Side-chain changes in a minibinder against a Microbacterium helix-turn-helix protein

The target is a helix-turn-helix protein from Microbacterium, or possibly one domain of it.

Target sequence: MPRPPASITDPQSAQKAARLGGLLGAARRSVGISQQRLAEQAGVSIGSVAKLEAGRNPEPGFFLVARVVSALSHAMSAPKRSALQADVHAFFQQ

Starting binder sequence: MSDLKRFLIPLFGMVKAAIPPLEERLERRLRENPTEEARRRLRRFRREKEETIRYFERKIAEA

The predicted pose of the binder on its target:
């Protein structure tokens, strides 16, 4: 029987994943790039981006999130970058 | 220094600070339960770590 990842059995972790995915998806849409272009700029698979944005990755790879945030920041103004960093700060702190 | 660089340097600092506790957690899990899955997770983490460090070093240098 496969063992669930620890974050799947933790309601707070599932809620955080949904909130993080929503924030990143909204940021991507606000800068007007596709999931495929974001995946290319972050050097990750489009499936990883789609799962992350949908909140279907309750244990998003730490490095996945870091590279997605970096790729989004290239298309954002400085105030929007600051807001993005504030929104994802807790994820990087664990 | 560019506005983008001012964003990326602290972000990379947070990424670098988070690596030791995450890697130690995976190393501990492997010691406690030495399965092939635990070995693959640690190898994948270390590969992604190296790739991400190179990624940020390049992006900061380009900014």
């Amino acid at each position: 029987m496969p063992r669930p990842p620890a974050s799947i059995t933790d309601p707070q972790s599932a809620q955080k994943a949904a909130r993080l995915g929503g924030l990143l998806g909204a940021a991507r849409r606000s800068v007007g790039i596709s999931q495929q272009r974001l995946a290319e700029q972050a050097g990750v698979s489009i499936g990883s981006v789609a799962k992350l944005e949908a909140g279907r990755n309750p244990e998003p790879g730490f490095f996945l999130v870091a590279r997605v945030v970096s790729a989004l920041s290239h298309a954002m103004s400085a105030p929007k970058r600051s807001a993005l960093q504030a929104d994802v700060h807790a994820f990087f702190q664990q | 220094m560019s506005d983008l660089k001012r964003f990326l340097i602290p972000l990379f600092g947070m990424v670098k600070a988070a690596i030791p506790p995450l890697e130690e957690r995976l190393e501990r899990r492997l010691r406690e339960n030495p399965t092939e899955e635990a070995r693959r997770r640690l190898r994948r983490f270390r590969r992604e770590k190296e790739e991400t460090i190179r990624y940020f070093e390049r992006k900061i240098a380009e900014a």

Every structure and every effect on binding described here comes from computation, not from experiment.

The first round changes Leu4 to Ala and Leu8 to Ile in the binder's first helix. Leu4 lies against target Ser73, His74 and Arg81, and Leu8 against target Ser70. What the pair does, in the prediction, is reduce binding, and the starting design is kept. The variant cannot be placed on the target with confidence. Alanine's short reach or isoleucine's branching near the backbone could each spoil the fit.

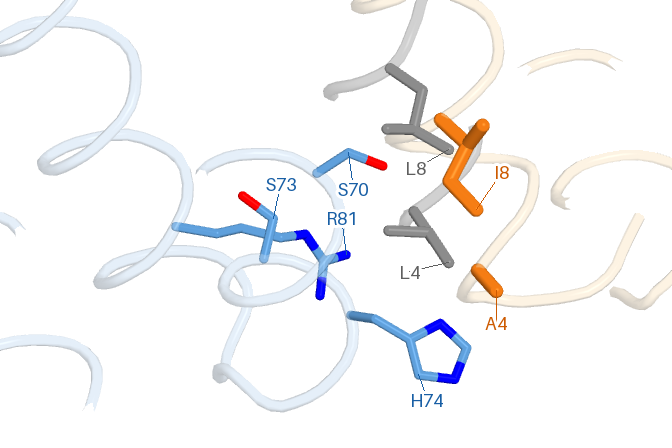
Leu4 to Ala and Leu8 to Ile beside target Ser70, Ser73, His74 and Arg81, with old side chains gray, new ones orange and target residues blue. These views use one predicted model apiece and draw its polar contacts as dashes; the text goes by what most predictions agree on, which may be fewer bonds.

The next round changes Lys49 to Glu in the binder's second helix, where the lysine rests on target Phe63. Predicted binding is probably indistinguishable from that of the best design so far, and the change is not kept. Glu49 still meets Phe63, as binder Val15 now does too. The contact seems to depend on the side chain's carbon stem more than on its charge.

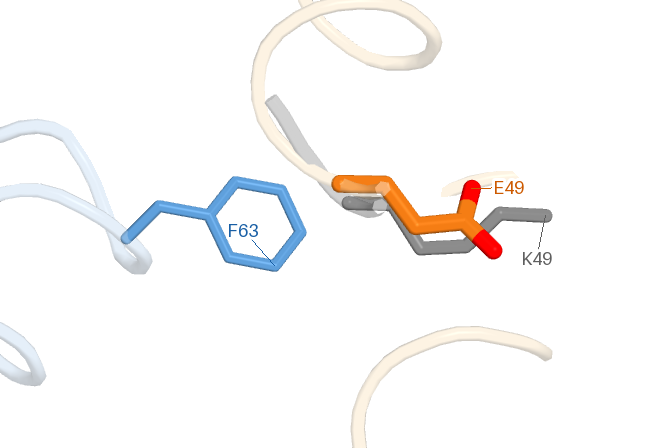
Lys49 to Glu beside target Phe63.

Phe45 to Leu and Glu48 to Gln together alter two other binder residues that contact target Phe63. Computed affinity declines from the best design so far, and both are dropped. No reliable pose emerges. Losing an aromatic partner for Phe63 is a plausible cause, but it cannot be separated from the loss of the glutamate's charge.

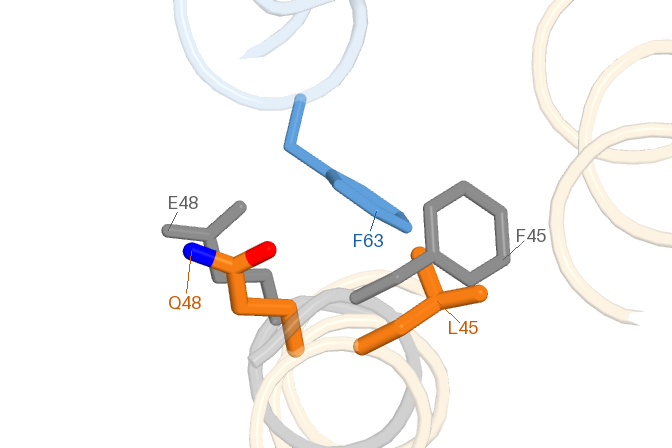
Phe45 to Leu and Glu48 to Gln around target Phe63.

Tyr55 to Ala removes a second-helix ring that lies against target Arg67 and Ser70 and hydrogen-bonds to the serine. For this change, the model expects binding to hold, and the tyrosine stays. Ala55 only grazes Arg67, while binder Lys59 gains contact with Ser70. Either the tyrosine contributes little on balance or the lysine compensates for it.

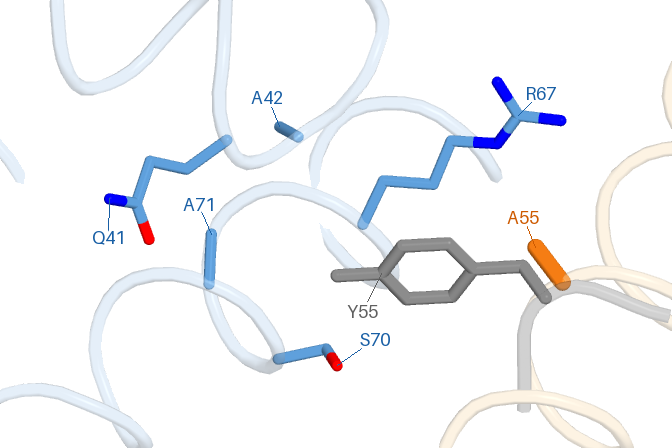
Tyr55 to Ala among target Gln41, Ala42, Arg67, Ser70 and Ala71.

Ala18 to Glu replaces a small first-helix residue that touches target Phe62. Predicted affinity after the change is reduced, so it is set aside. The model finds no convincing arrangement of the complex. A carboxylate pressed against an aromatic ring would probably give up water without gaining a polar partner.

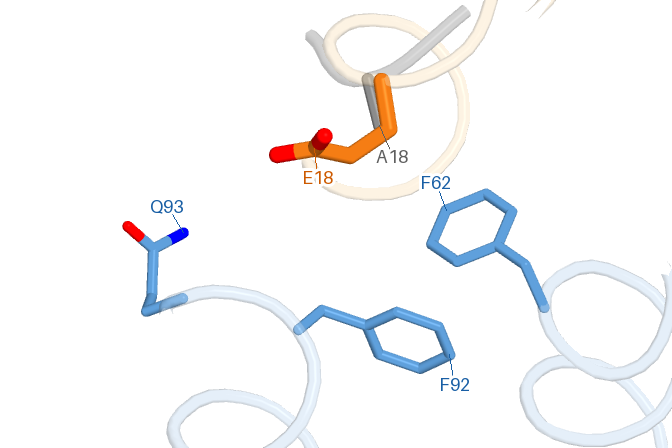
Ala18 to Glu near target Phe62, Phe92 and Gln93.

Phe7 to Ile changes a first-helix residue that sits among target Val69, Ser73, Arg81 and Gln85. Its modelled effect is to weaken binding, and Phe7 is retained. The variant's placement is uncertain. Isoleucine is also hydrophobic, but it probably cannot span this site as a broad, flat ring does.

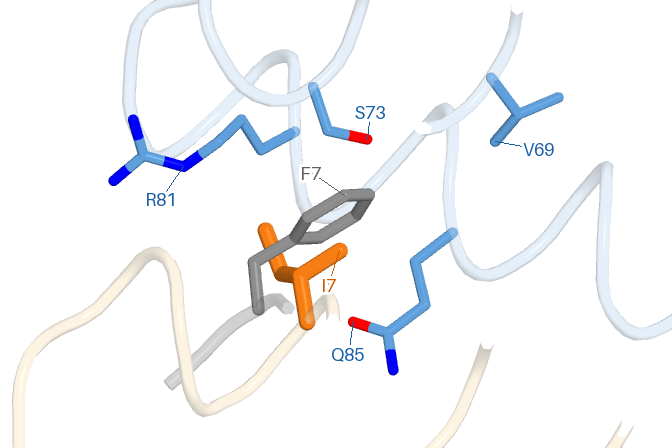
Phe7 to Ile among target Val69, Ser73, Arg81 and Gln85.

The following round pairs Phe7 to Tyr, at that same site, with Ile19 to Leu, where the isoleucine contacts target Phe63. The variant is predicted to be probably looser than the best design so far and is discarded. It has no dependable pose. The added hydroxyl may be hard to accommodate, or leucine may fit Phe63 less well.

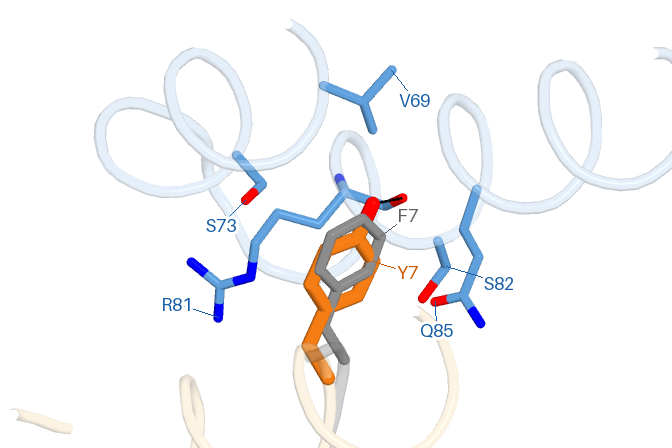
Phe7 to Tyr among target Val69, Ser73, Arg81, Ser82 and Gln85.

Ala18 to Leu enlarges the residue beside target Phe62, while Tyr55 to Met replaces the ring on target Arg67 and Ser70. Computed affinity shows no real departure from the best design so far, and neither change is adopted. Leu18 reaches target His89 as well as Phe62, and Met55 keeps only Arg67. Binder Leu11 gains target Gln85, but Leu4 loses target Ser73 and Arg81, and Leu8 loses Ser70. Gains and losses may cancel. Position 18 appears to have room for a larger nonpolar group, suggesting that glutamate's difficulty was its charge.

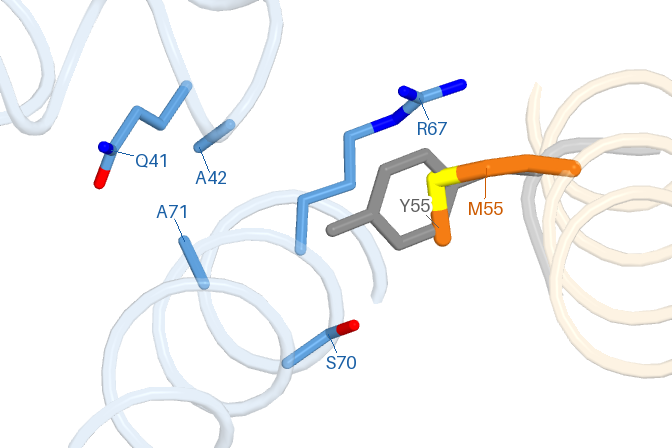
Tyr55 to Met among target Gln41, Ala42, Arg67, Ser70 and Ala71.

Lys49 to Ala shortens the binder side chain lying along target Phe63. Here the model expects binding to fall, and the lysine is kept. No trustworthy complex is obtained. Since glutamate is tolerated, the position probably needs enough length to cover the ring, whichever charge it carries.

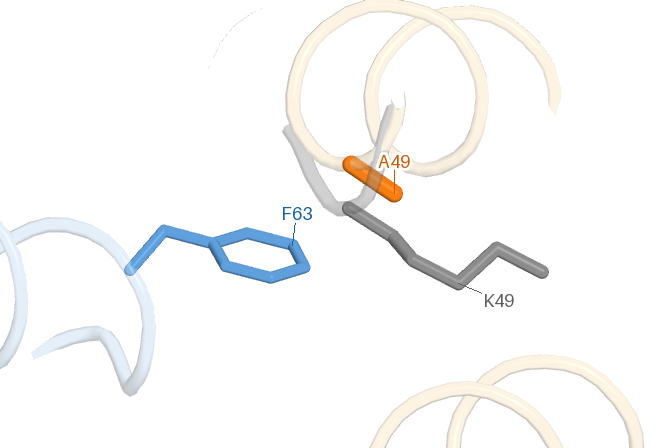
Lys49 to Ala beside target Phe63.

Phe7 to Leu returns to the site formed by target Val69, Ser73, Arg81 and Gln85. Affinity for the target is predicted to be lower, and the change is rejected. The pose is again unresolved. Leucine branches farther from the backbone than isoleucine yet also falls short, which points to the ring's size or flatness as the missing property.

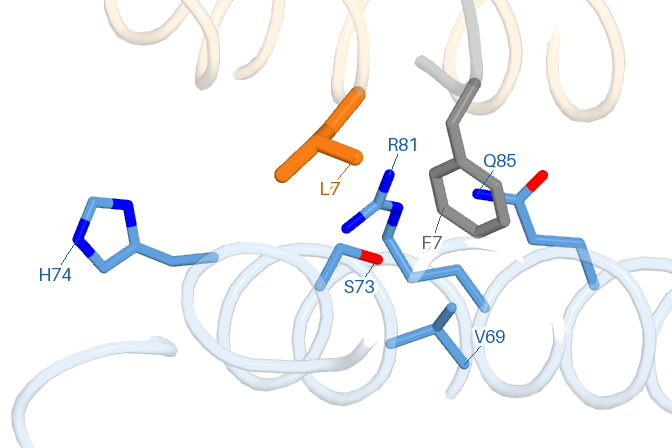
Phe7 to Leu among target Val69, Ser73, His74, Arg81 and Gln85.

Leu8 to Met and Ile19 to Tyr alter the binder's contacts with target Ser70 and Phe63, respectively. What they do in the model is lessen binding, so neither is carried forward. The binder cannot be positioned reliably. Methionine's flexibility or tyrosine's bulk might be responsible, though neither is tested alone.

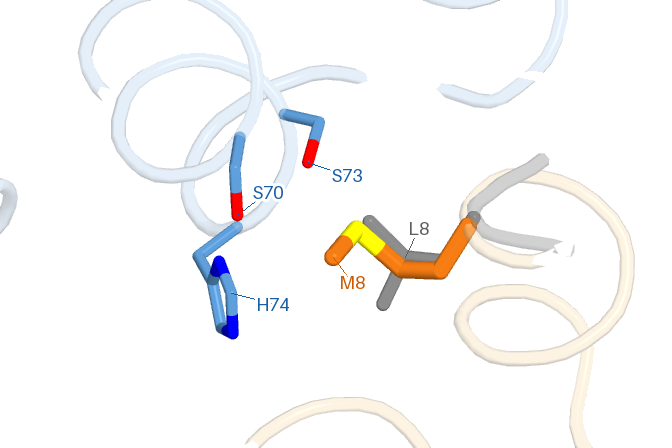
Leu8 to Met near target Ser70, Ser73 and His74.

Phe7 to Arg is combined with Glu48 to Gln, replacing the ring among target Val69, Ser73, Arg81 and Gln85 and the acid beside target Phe63. The prediction is of probably looser binding than in the best design so far, which stands. The complex remains ill defined. Arg7 would bring a positive charge close to target Arg81, although Gln48 may share the blame.

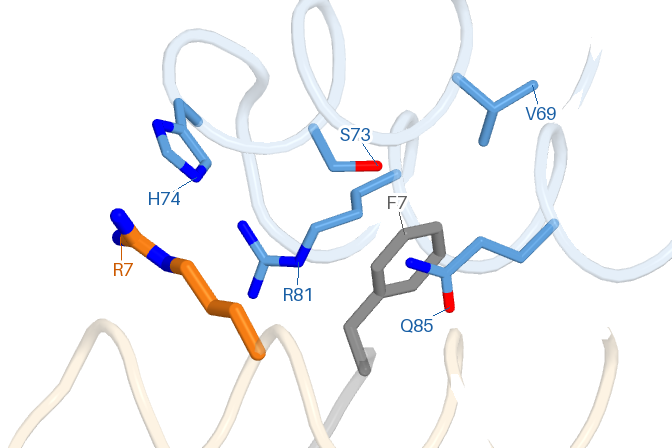
Phe7 to Arg among target Val69, Ser73, His74, Arg81 and Gln85.

Ala18 to Pro and Phe45 to Arg change binder residues that touch target Phe62 and Phe63, respectively. Computed affinity declines steeply from the best design so far, and the pair is abandoned. There is no credible pose to inspect. Proline could distort the first helix, and arginine puts a charge where two aromatic rings met, so either may account for the loss.

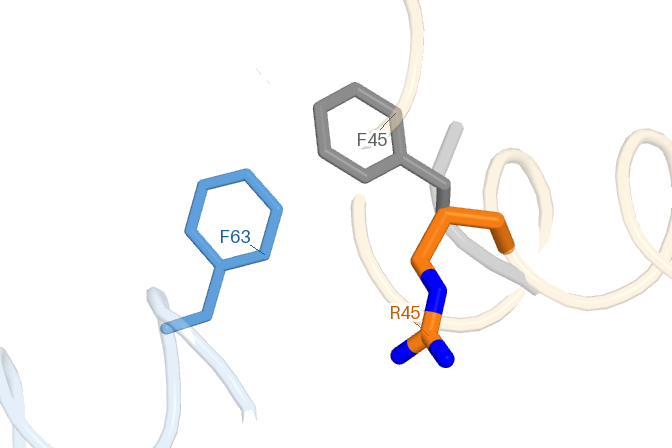
Phe45 to Arg beside target Phe63, with the variant overlaid on the earlier design's pose.

Another round changes Pro21 to Gly and Glu51 to Asp. Pro21, in the first helix, has no steady target contact, while Glu51, in the second, forms a salt bridge with target Arg67. For this pair, the model expects binding to rise greatly, and the variant becomes the best design so far. Gly21 likewise makes no steady contact, and Asp51 only brushes Arg67. Binder Thr52 now hydrogen-bonds to that arginine, and binder Arg41 meets target Pro5. Removing the proline may let the helix settle, or the shorter acid may free Arg67 to move. The contacts do not show which change matters, but the salt bridge is evidently dispensable.

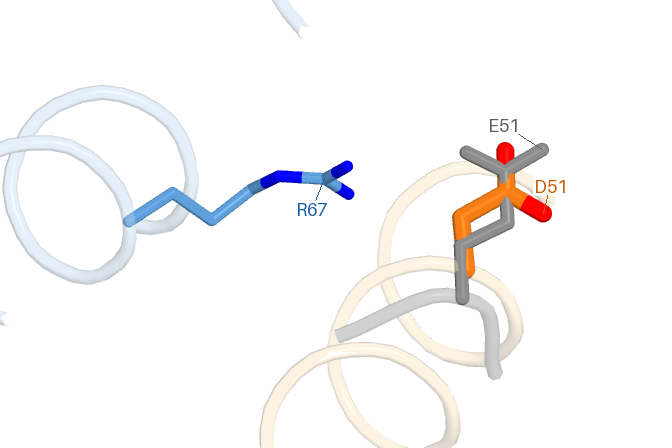
Glu51 to Asp beside target Arg67.

Tyr55 to His is made on this new background, where the tyrosine contacts target Ala42, Arg67 and Ser70 and hydrogen-bonds to Ser70 and the backbones of target Gln41 and Arg67. Predicted affinity after the change is improved, and His55 joins Gly21 and Asp51 in the best design so far. Histidine retains these interactions except the bond to Gln41. Binder Lys59 now bonds to Gln41 and touches target Ala71, and binder Met14 reaches target His89. The Leu11 contact with Ser70, the Arg41 contact with Pro5 and the Thr52 bond to Arg67 disappear. Alanine and methionine, without the Ser70 bond, brought no predicted gain earlier, so the advantage may lie in a smaller ring that keeps that bond while admitting Lys59.

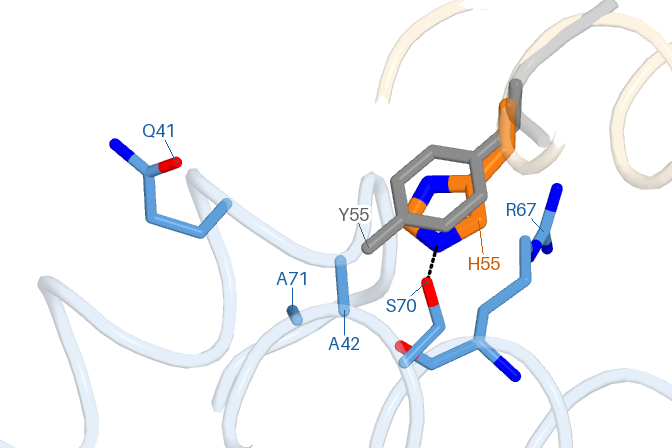
Tyr55 to His among target Gln41, Ala42, Arg67, Ser70 and Ala71.

Val15 to Met is then paired with His55 to Tyr. The first-helix valine touches target Phe62 and Phe92, and the histidine lies against target Ala42, Arg67 and Ser70, hydrogen-bonding to Ser70 and the Arg67 backbone. The modelled effect is a large reduction in binding, and both changes are dropped. Met15 contacts target Phe62, Phe63 and Ala66 but not Phe92. Tyr55 bonds to the target's Gln41 backbone and leaves Ser70, while binder Lys59 loses target Gln41 and Ala71. New bonds from binder Asp51 and Thr52 to Arg67 apparently do not compensate. The loss exceeds histidine's earlier gain, so methionine probably contributes, perhaps by pushing the helices out of position.

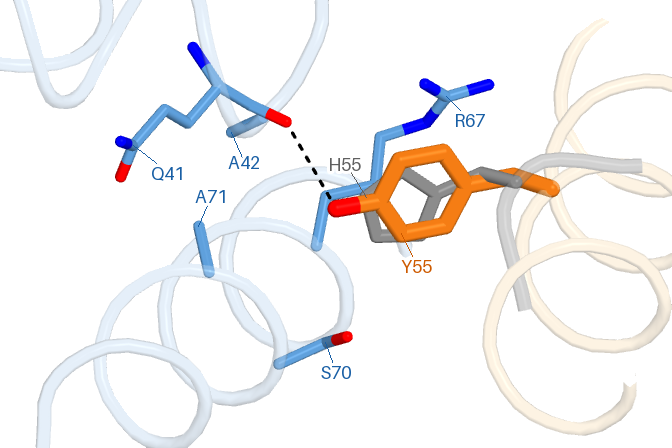
His55 to Tyr among target Gln41, Ala42, Arg67, Ser70 and Ala71.

Arg25 to Val alters a first-helix residue with no steady target contact. Binding is predicted to be probably looser than in the best design so far, and the arginine stays. Val25 just skims target Pro2. Farther away, binder Met14 loses target His89, His55 loses its bond to the target's Arg67 backbone, and Lys59 loses target Ala71. The effect looks indirect, possibly because valine suits a helix less well.

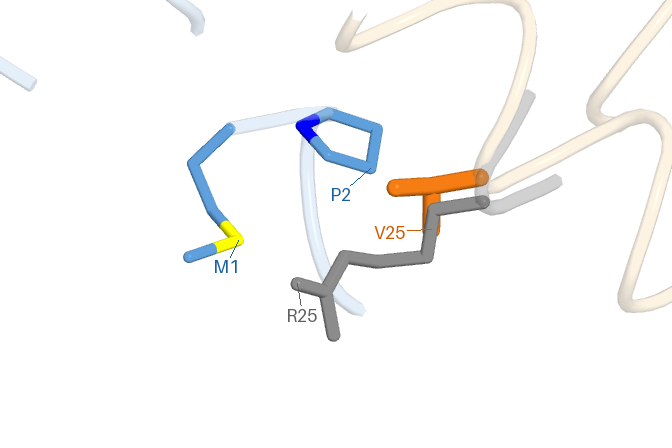
Arg25 to Val near target Met1 and Pro2.

Glu48 to Asp shortens a binder acid that contacts target Phe63. Computed affinity stays level with the best design so far, and the change is not taken up. Asp48 still touches the ring, so the extra methylene seems unnecessary. Whether the charge matters remains open, because glutamine appears only alongside other changes.

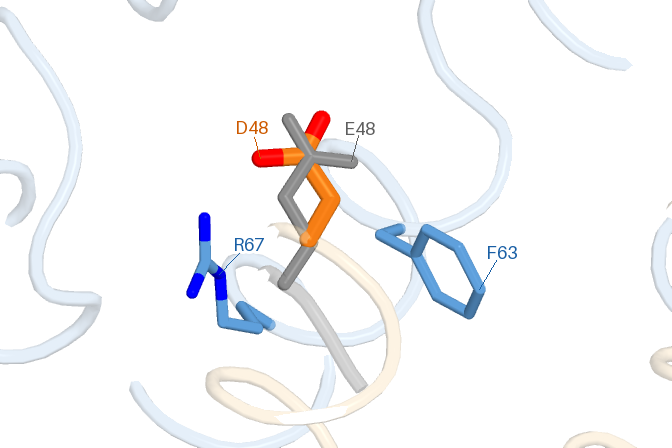
Glu48 to Asp beside target Phe63 and Arg67.

Leu11 to Asp puts a charge at a first-helix position that lies against target Val69 and Phe92. The model expects binding to remain about the same, and Leu11 is kept. The pose shifts, and Asp11 contacts and hydrogen-bonds to target Ser70. Binder Phe7 trades target Val69 for His74, Leu4 loses target Ser73 and Arg81, Val15 gains target Phe63, and the Asp51 backbone bonds to target Arg67. The tolerance probably reflects this rearrangement and does not show that the original hydrophobic site accepts an acid.

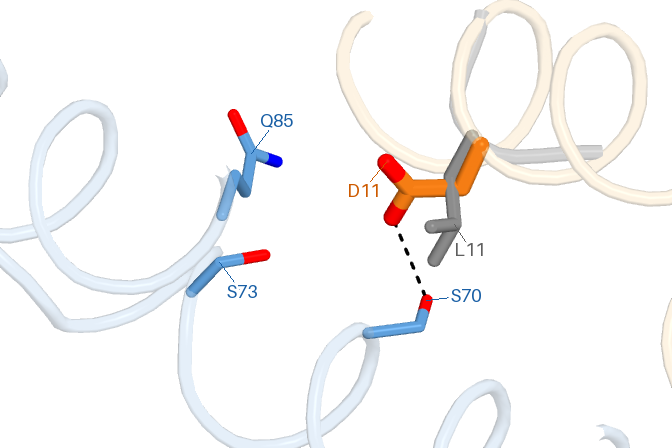
Leu11 to Asp near target Ser70, Ser73 and Gln85, with the earlier binder overlaid on the new pose.

The best design overall carries Pro21 to Gly, Glu51 to Asp and Tyr55 to His. It is predicted to bind far better than the starting design, and its interface is modelled with confidence.

Final binder sequence: MSDLKRFLIPLFGMVKAAIPGLEERLERRLRENPTEEARRRLRRFRREKEDTIRHFERKIAEA

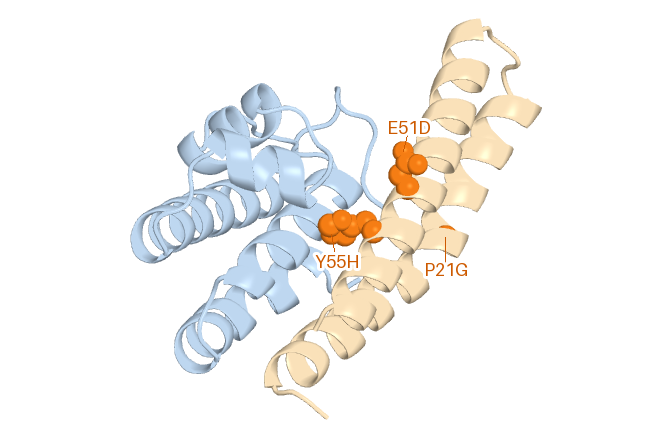
The final complex, with the target pale blue, the binder pale orange and the side chains that differ from the start as orange spheres.

For this target, the predictions favor a largely nonpolar first helix. Binder Phe7, against target Val69, Ser73 and Arg81, is the clearest requirement, since neither isoleucine nor leucine replaces it. Leu4 and Leu8 flank it, and Leu11, Met14, Val15, Ala18 and Leu22 cover target Val69, His89, Phe92 and Phe62. Position 18 appears to accept small or larger nonpolar residues. Target Phe63 is surrounded by binder Ile19, Phe45, Glu48, Lys49 and Thr52. Position 49 needs a long side chain of either charge, and position 48 accepts either acid. Support for keeping Leu4, Leu8, Val15, Ile19 and Phe45 comes only from paired changes.

At the polar patch of target Gln41, Arg67 and Ser70, the predictions favor a compact hydrogen-bonding ring at binder position 55, with Lys59 alongside. They also favor Gly21 and Asp51 as a pair over the original proline and salt bridge. They disfavor removing the ring at position 7, placing an acid or probably a proline at 18, trimming 49 to alanine, and introducing valine at 25, even though the arginine there has no steady contact with the target.